# Side-chain changes in a minibinder against diacetyl reductase

The surface that this binder covers on diacetyl reductase [(S)-acetoin forming] combines helices bearing methionine, valine, leucine and acidic side chains with loops that mix hydrophobic and polar residues. The binder is a three-helix protein of 67 residues.

Target sequence: MARLEGKVAVITGGAGGMGKVHAKLFVDEGAKVVIADLGASDGKKTADELGDQAVFIELDVTDESNWTKLIEETENKFGPINILVNNAGIVVSKSIEDTSLEDFRKTSMINQDGVFLGMKHVLSSMKKADNGSIVNISSISGMVGSANTSAYIASKFAVRGLTKAAAVEFAPHGIRVNSVHPGTIRTPMTEQEDVREMVKELEQKIPLKRMAEPQEISNLVLYLASDESSYSTGTEFVADGGLIQQM

Starting binder sequence: QAEVFREAFRAARNINENAPPGEDFSPVFEELRRAYEDYLEAGGDPDSAERFREAALEFLFVVLTAN

This is the structural model for those sequences.
């Protein structure tokens, strides 16, 4: 059954990784999808593979004029926006001692400011659509800490705060805002035999004893994007196989 | 064990070199590279082997939790 029929979705970081998985699932469920990503990305290729229900629009999430242009082009192509998935992000793994202020700020500009700008600029279009859902991709690093990821952790905790603020503020317009907190997700890059033993060791740390398949995380994002989650706003949805719930 | 570590390091280097646009694993890869060099310089002693293993798990954890 087409769970996103008649909906227009924008997915940032949609060219590859989990963004591409979300985009495919949304198209399969009847959505029109904008793949929003950097010009250097595979965004055009990803959109072409998905057919006429998808289009690539270049977006640097930190650039306000890019957001304005993306909203206008999306509305011209597909109409008012129902769904925003704030998926674009970067990771920097350095100790506090070794993290430059520049690295710290670059991380926050993309992971935090990009989410803020997406919510700010999509609002008028979502009001026109008279139906809205914003899904902010955080991480288990937005829930707990670990060494050598302070810039990333700070940015992903900030996404939780932004989610709650926007959820309360946007609720009068019928727009819901939720955050998703994935744990480890299987990727083709780590399916090689060369890393198999290390991956197995990592999986033993997870209560479910395996990492997630990409589809399992994307199913959660789909649920939150769809009207099926109509009473959920402002809260965290963890999908990590139980990893952060143990002592 | 030496062969497993060599292959894990090669795979990690390949993962780092082919990171999608918007992903930057270079800082955590650099820590892994240093741990691997230390492991080789120490002749594969148990302490350096354990430090390499921990760095490899951290690298993989970062990659597998990105986005």
């Amino acid at each position: 059954m087409a769970r996103l029929e008649g909906k227009v979705a924008v997915i940032t970081g949609g060219a590859g990784g989990m963004g591409k998985v979300h985009a495919k699932l949304f198209v399969d469920e009847g959505a029109k999808v904008v793949i929003a990503d950097l010009g250097a990305s595979d965004g055009k290729k990803t959109a072409d593979e998905l057919g006429d229900q998808a289009v690539f629009i270049e977006l640097d999430v930190t650039d306000e004029s890019n957001w304005t242009k993306l909203i206008e082009e999306t509305e011209n192509k597909f109409g008012p926006i129902n769904i925003l998935v704030n998926n674009a992000g970067i990771v920097v793994s350095k100790s506090i001692e070794d993290t430059s202020l520049e690295d710290f700020r670059k991380t926050s500009m993309i992971n935090q400011d990009g989410v803020f700008l997406g919510m700010k600029h999509v609002l008028s279009s979502m009001k026109k659509a008279d139906n809205g859902s914003i899904v902010n991709i955080s991480s288990i690093s937005g829930m707990v800490g670990s060494a050598n990821t302070s810039a990333y952790i700070a940015s992903k905790f900030a996404v939780r705060g932004l989610t709650k603020a926007a959820a309360v503020e946007f609720a009068p317009h019928g727009i819901r805002v939720n955050s998703v907190h994935p744990g480890t997700i299987r990727t083709p890059m780590t399916e090689q035999e060369d890393v198999r033993e290390m991956v197995k060791e990592l999986e033993q740390k997870i209560p479910l004893k395996r990492m997630a398949e990409p589809q399992e995380i994307s199913n959660l994002v789909l649920y939150l994007a769809s009207d099926e989650s109509s009473y959920s706003t402002g809260t965290e949805f963890v999908a990590d196989g139980g990893l952060i719930q143990q002592m | 064990q030496a062969e497993v570590f060599r292959e894990a390091f090669r795979a990690a280097r390949n993962i780092n070199e082919n990171a999608p646009p918007g992903e930057d694993f270079s800082p955590v890869f650099e820590e892994l590279r240093r741990a691997y060099e230390d492991y080789l310089e120490a002749g594969g002693d148990p302490d350096s082997a354990e430090r390499f293993r921990e760095a490899a798990l951290e690298f993989l954890f970062v990659v597998l939790t990105a986005n």

All structures and binding effects described here are computed predictions, not measurements. Each variant is compared with the parent sequence, meaning the best design up to that point.

## L64→A

Judge the L64→A variant: does predicted binding to the target drop? No, it climbs. In the binder's third helix, L64 rests against target T184, T190 and M211 and forms a backbone hydrogen bond with target I185. Alanine keeps that bond and the T184 contact, while binder V63 now meets target M189. The smaller side chain may let the helix settle more comfortably. A64 joins the parent sequence.

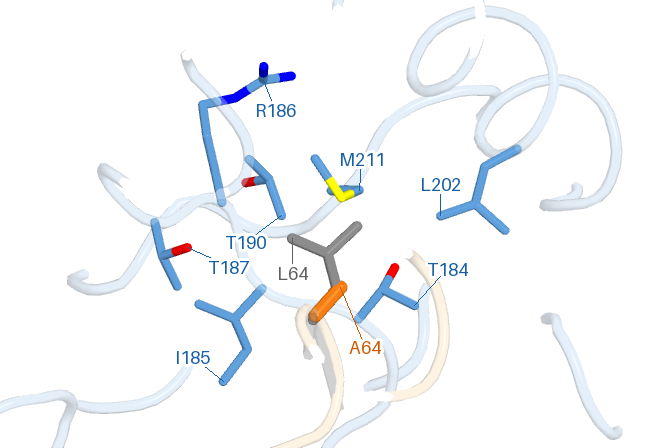
L64→A, with the old side chain in gray, the new one in orange and target residues, including T184, I185, T190 and M211, in blue. These views use one predicted model apiece and draw its polar contacts as dashes; only those that persist from model to model count as bonds in the text.

## F61→V

Should F61→V be considered a gain-of-binding variant? No, it is predicted to lose binding. The ring of F61, on the third helix, lies against target I140, T184 and L202, whereas valine reaches only L202. A backbone hydrogen bond between binder A8 and target D194 also disappears. Valine is probably too short to cover this largely hydrophobic patch, and F61 stays.

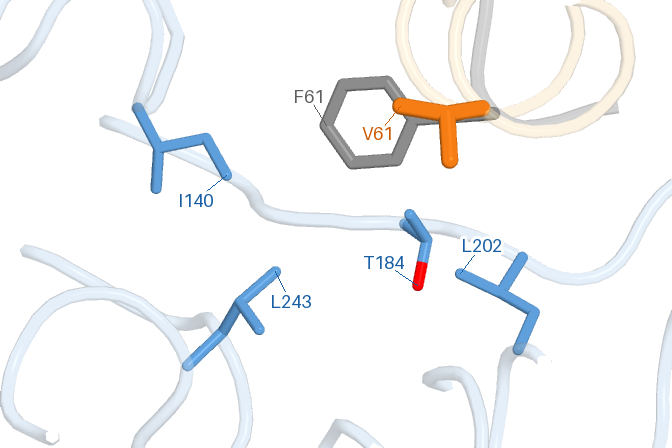
F61→V beside target I140, T184, L202 and L243.

## N67→Y

If N67→Y went into the binder, would the complex be more or less stable? About equally stable, by prediction. The C-terminal N67 only grazes the target, while tyrosine leans on target M18. Elsewhere, binder P21 meets target S41 and binder E58 gains a hydrogen bond to target S93. However, binder E31 approaches the like-charged target D98, and binder A8 loses its bond to target D194. These effects may cancel, and the parent keeps N67.

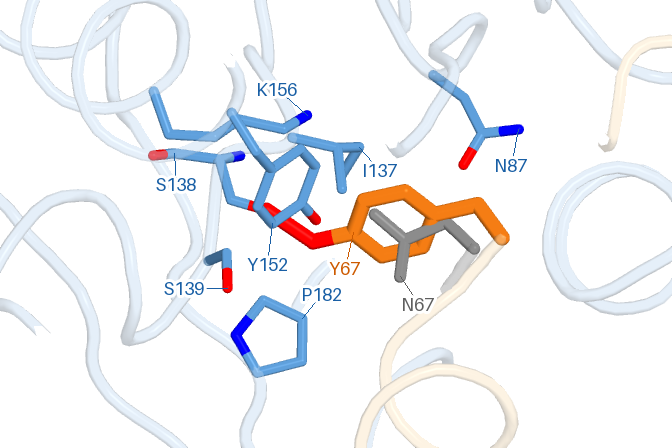
N67→Y among target N87, I137, S138, Y152 and K156.

## V63→I

How would you describe the impact of V63→I on predicted binding? Negligible, most likely. V63, on the third helix, already touches target M189, and the extra carbon of isoleucine extends the contact to target T190. That added packing brings no clear benefit, so the change is not carried forward.

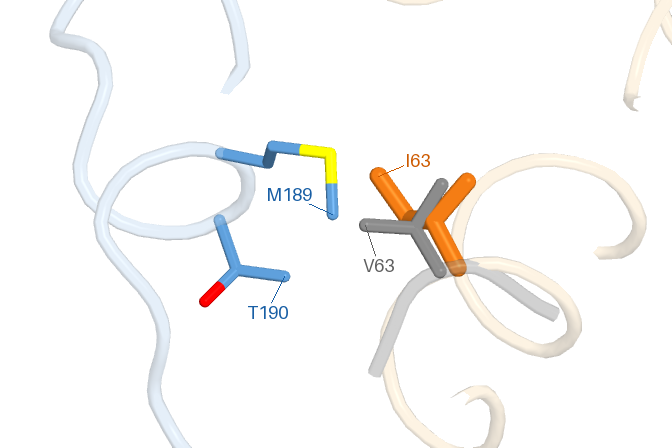
V63→I beside target M189 and T190.

## I15→D

What consequence does I15→D have for binding to the target? Binding is predicted to become weaker. I15, on the first helix, makes a hydrophobic contact with target M189. The aspartate variant cannot be placed reliably on the target, so its contacts are unknown. One plausible cost is putting a charge, which prefers water, against a nonpolar methionine. I15 is retained.

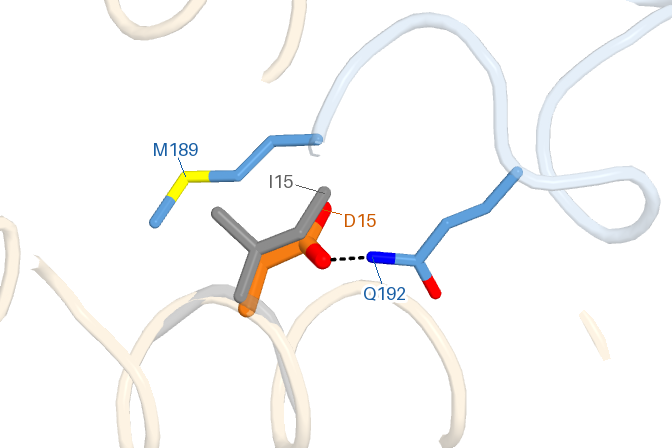
I15→D near target M189 and Q192.

## F25→M

Judge the F25→M variant: does modelled binding drop? Yes, it drops. F25, in the loop between the first two helices, only brushes target V91 and M189. Methionine finds no lasting contact, and the backbone bond from binder A8 to target D194 is lost. Such light contacts hardly explain the result, although the ring may help to shape the binder's own loop. The parent keeps F25.

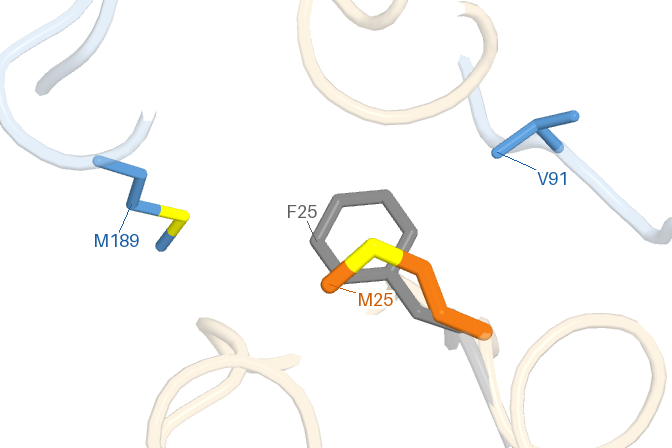
F25→M near target V91 and M189.

## E58→Q

Should E58→Q be considered a gain-of-binding variant? No, the predicted effect is neutral. E58, on the third helix, skims target N148, and glutamine similarly skims target S93 and A147. Neither engages firmly, which may be why removing the charge matters little. The parent is unchanged.

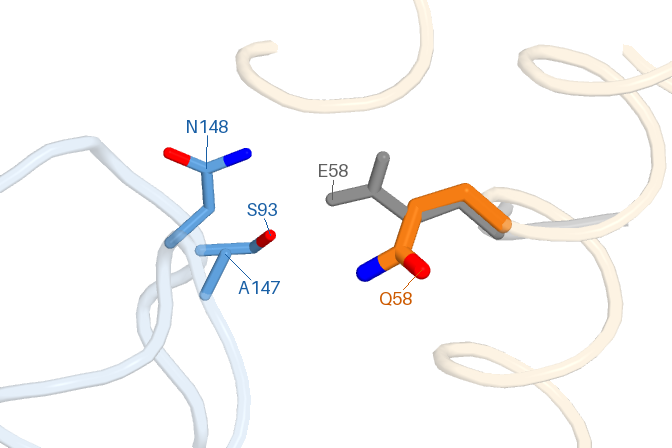
E58→Q near target S93, A147 and N148.

## P27→G

If P27→G went into the binder, would the complex be more or less stable? Far more stable, according to the prediction. P27, early in the second helix, sits against target S93 and K94. Glycine instead forms a backbone hydrogen bond with S93, and the preceding binder loop engages too: G22 bonds to the backbone of target V91, E23 rests on that same valine, and D24 meets target V92.

Proline restricts the backbone and has no amide hydrogen to donate. Glycine supplies one and has no side chain in the way, which probably lets the two backbones lie together. G27 enters the parent sequence alongside A64.

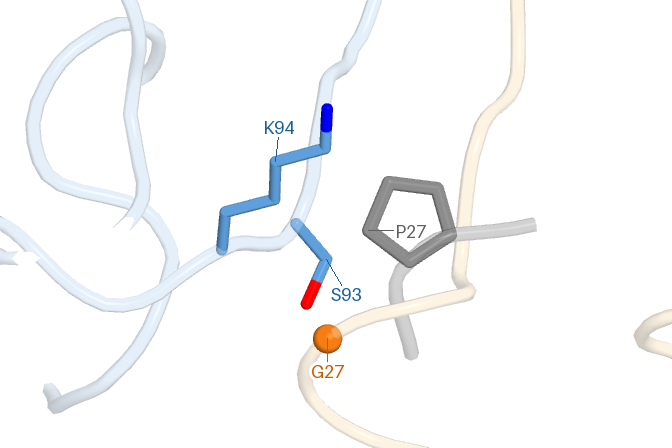
P27→G beside target S93 and K94.

## D24→W

How would you describe the impact of D24→W on predicted binding? Negative, most likely. Binder loop residue D24 touches target V92 and forms backbone hydrogen bonds with target V91 and S93. Tryptophan preserves these and adds target I90, while binder A56 meets target M198. The contacts do not explain the loss, though a bulky ring may suit this loop less well than a small charged group. D24 stays.

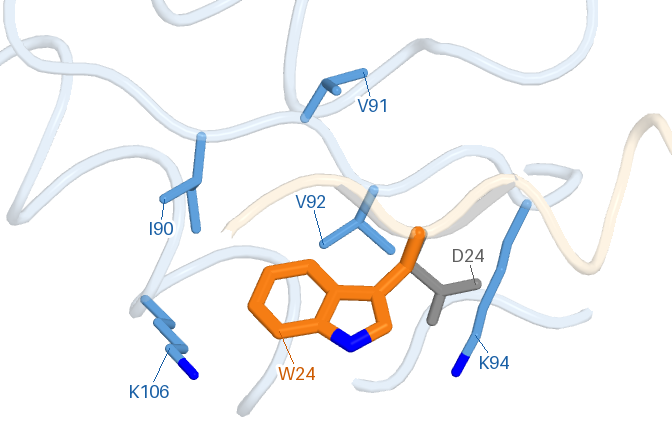
D24→W near target I90, V91, V92 and K94.

## N67→Q

What consequence does N67→Q have for binding? Essentially none is predicted. The terminal asparagine lies loosely by target M18, I185 and T187, and the longer glutamine lies just as loosely by target N87, I137 and S138. Trading one glancing position for another seems to offer nothing, and N67 remains.

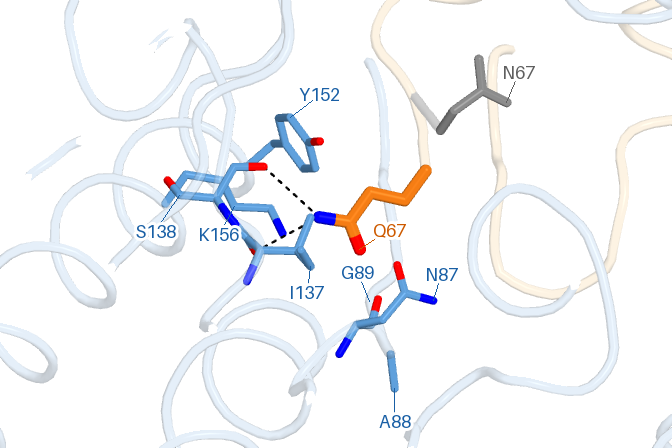
N67→Q among target N87, I137, S138, Y152 and K156.

## V62→A

Judge the V62→A variant: does computed binding drop? No, it holds steady. V62, on the third helix, presses against target T149, whereas alanine scarcely reaches target S93. Hydrogen bonds from binder A8 to target D194 and from binder T65 to target Y152 disappear, but binder D24 gains a salt bridge with target K94, which may compensate. The parent keeps V62.

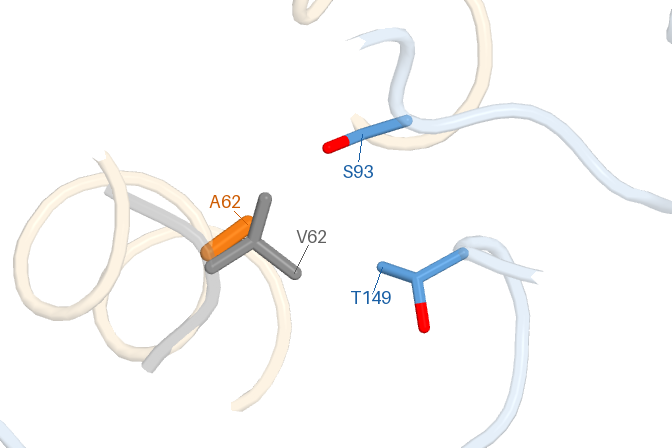
V62→A near target S93 and T149.

## N67→H

Should N67→H be considered a gain-of-binding variant? No, predicted binding is about the same. Unlike the loosely placed asparagine, histidine nestles against target P182 and I185 and hydrogen-bonds to the backbone of target G183. As with tyrosine, closer contact brings no advantage, perhaps because a mobile chain end is costly to hold still. The change is not kept.

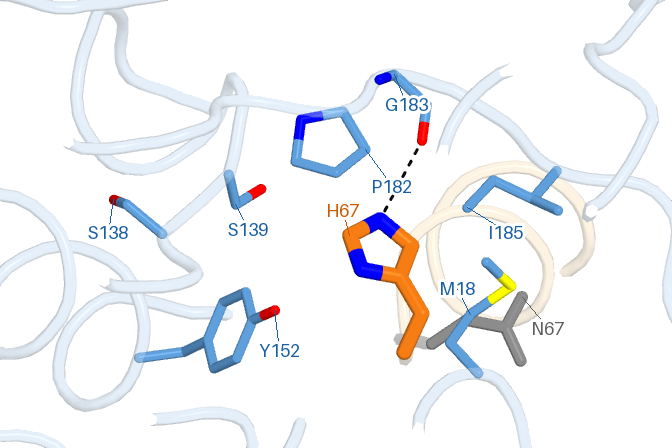
N67→H among target M18, Y152, P182, G183 and I185.

## T65→K

If T65→K went into the binder, would the modelled complex be more or less stable? Less stable. T65, at the end of the third helix, touches target T184, and its backbone bonds to target Y152. Lysine keeps that bond but leaves T184 for target I140 and a hydrogen bond to target S141. Meanwhile, binder G22 loses its backbone bond to target V91, and binder E23 shifts from that valine to target I90. The disturbed loop, or a charge confined near I140, may outweigh the gains. T65 is retained.

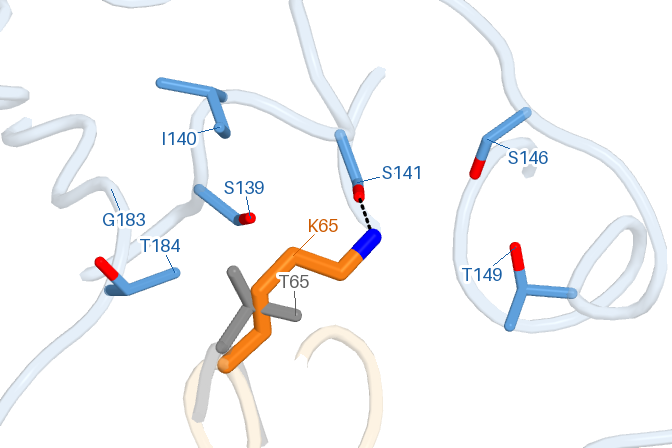
T65→K among target I140, S141, T149 and T184.

## F25→W

How would you describe the impact of F25→W on predicted binding? Negative, most likely. In the current parent, F25 rests on target M189, and tryptophan adds target V91. The binder loop rearranges: E23 meets target I90 and bonds to the V91 backbone, and D24 forms a salt bridge with target K94. However, binder G22 loses its bond to V91, and binder V62 leaves target T149. Since methionine also fared worse, the loop may depend on phenylalanine's particular shape. F25 stays.

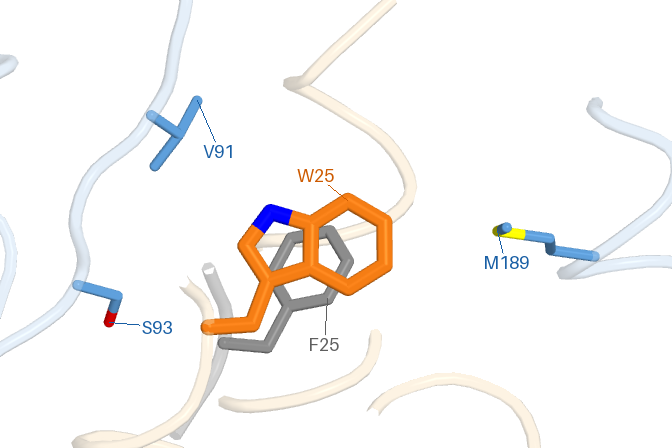
F25→W near target V91, S93 and M189.

## N14→H

What consequence does N14→H have for binding? None to speak of in the prediction. N14, on the first helix, makes only faint contact with target Q192, and histidine does the same. The ring apparently finds nothing more to engage, and the parent keeps N14.

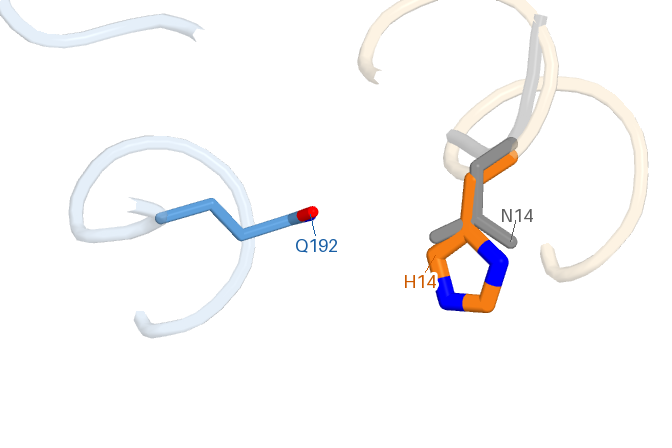
N14→H beside target Q192.

## A64→T

Judge the A64→T variant: does predicted binding drop? No, it holds steady. Threonine keeps alanine's contacts with target T184 and I185 and reaches target T190 and M211, as leucine did. Binder A56 gains target M198, while binder F61 loses T184. Touching T190 and M211 thus seems harmless in itself, and leucine's drawback was more likely its bulk or shape. A64 remains.

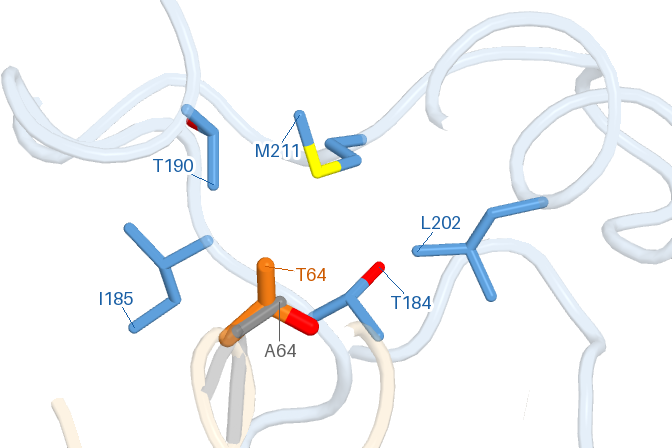
A64→T among target T184, I185, T190 and M211.

## N14→Q

Should N14→Q be considered a gain-of-binding variant? No, its computed effect is neutral. Glutamine carries the same amide on a longer arm, yet it too only grazes target Q192. This position seems tolerant of the polar side chains tried, and the parent is unchanged.

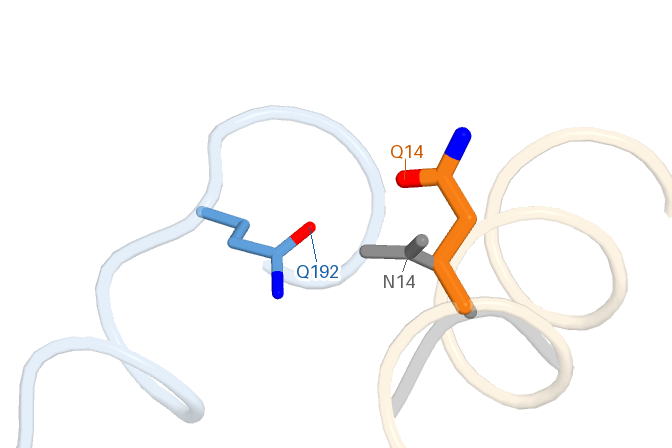
N14→Q beside target Q192.

## A11→G

If A11→G went into the binder, would the complex be more or less stable? It is predicted to be more stable. A11, on the first helix, abuts target D194, whereas glycine only brushes target Q192, D194 and V195. The gains appear elsewhere: binder R10 forms a salt bridge with D194, binder N14 hydrogen-bonds to Q192, and binder A56 meets target M198. Glycine usually destabilizes a helix, but removing the methyl group may bring its neighbours within reach of their partners. G11 is carried forward.

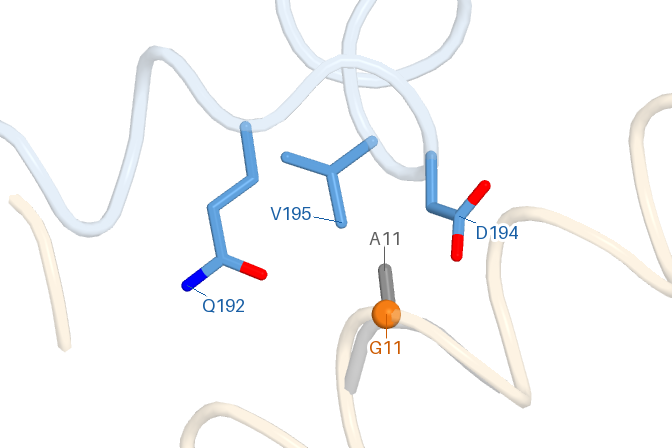
A11→G near target Q192, D194 and V195.

## A11→G/P27→G/L64→A

The best design of the series combines these three changes. It is predicted to bind far better than the starting sequence, and its interface is modelled with confidence.

Final binder sequence: QAEVFREAFRGARNINENAPPGEDFSGVFEELRRAYEDYLEAGGDPDSAERFREAALEFLFVVATAN

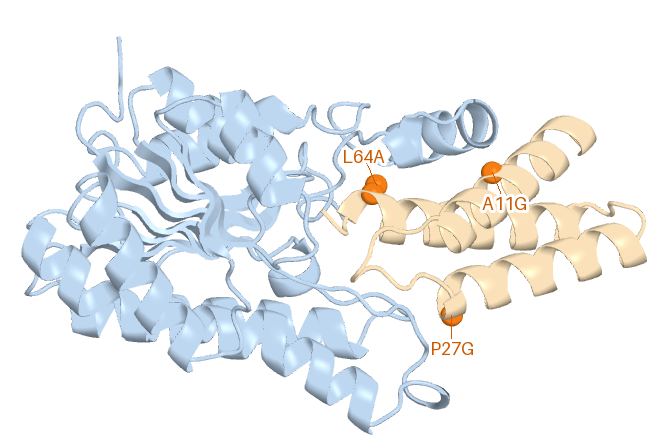
The whole final complex, with the target in pale blue, the binder in pale orange and the changes A11→G/P27→G/L64→A as orange spheres.

## What this target wants from a binder

The predictions favor close backbone contact, above all between binder positions 22–27 and the target's V91–S93 loop. Glycine at binder position 27 gives the largest predicted gain. Small residues are also favored at binder position 11, where glycine faces target D194, and at 64, where alanine or threonine lies against target T184.

Elsewhere, the predictions favor keeping hydrophobic bulk on the binder: F61 for the patch around target I140, and I15 and F25 for target M189. Binder L57 and L60 cover the target helix around M198, although neither was varied. At the polar edge, binder R10 and R53, also unvaried, pair with target D194 and E201.

The predictions argue against placing aspartate at binder position 15 or lysine at 65, shrinking F61 to valine, replacing F25 with methionine, and putting tryptophan at 24 or 25. The changes tried at binder positions 14, 58, 62, 63 and 67 make little difference. Adding side-chain contacts does not by itself improve predicted binding here, and every gain in the series comes with a smaller residue.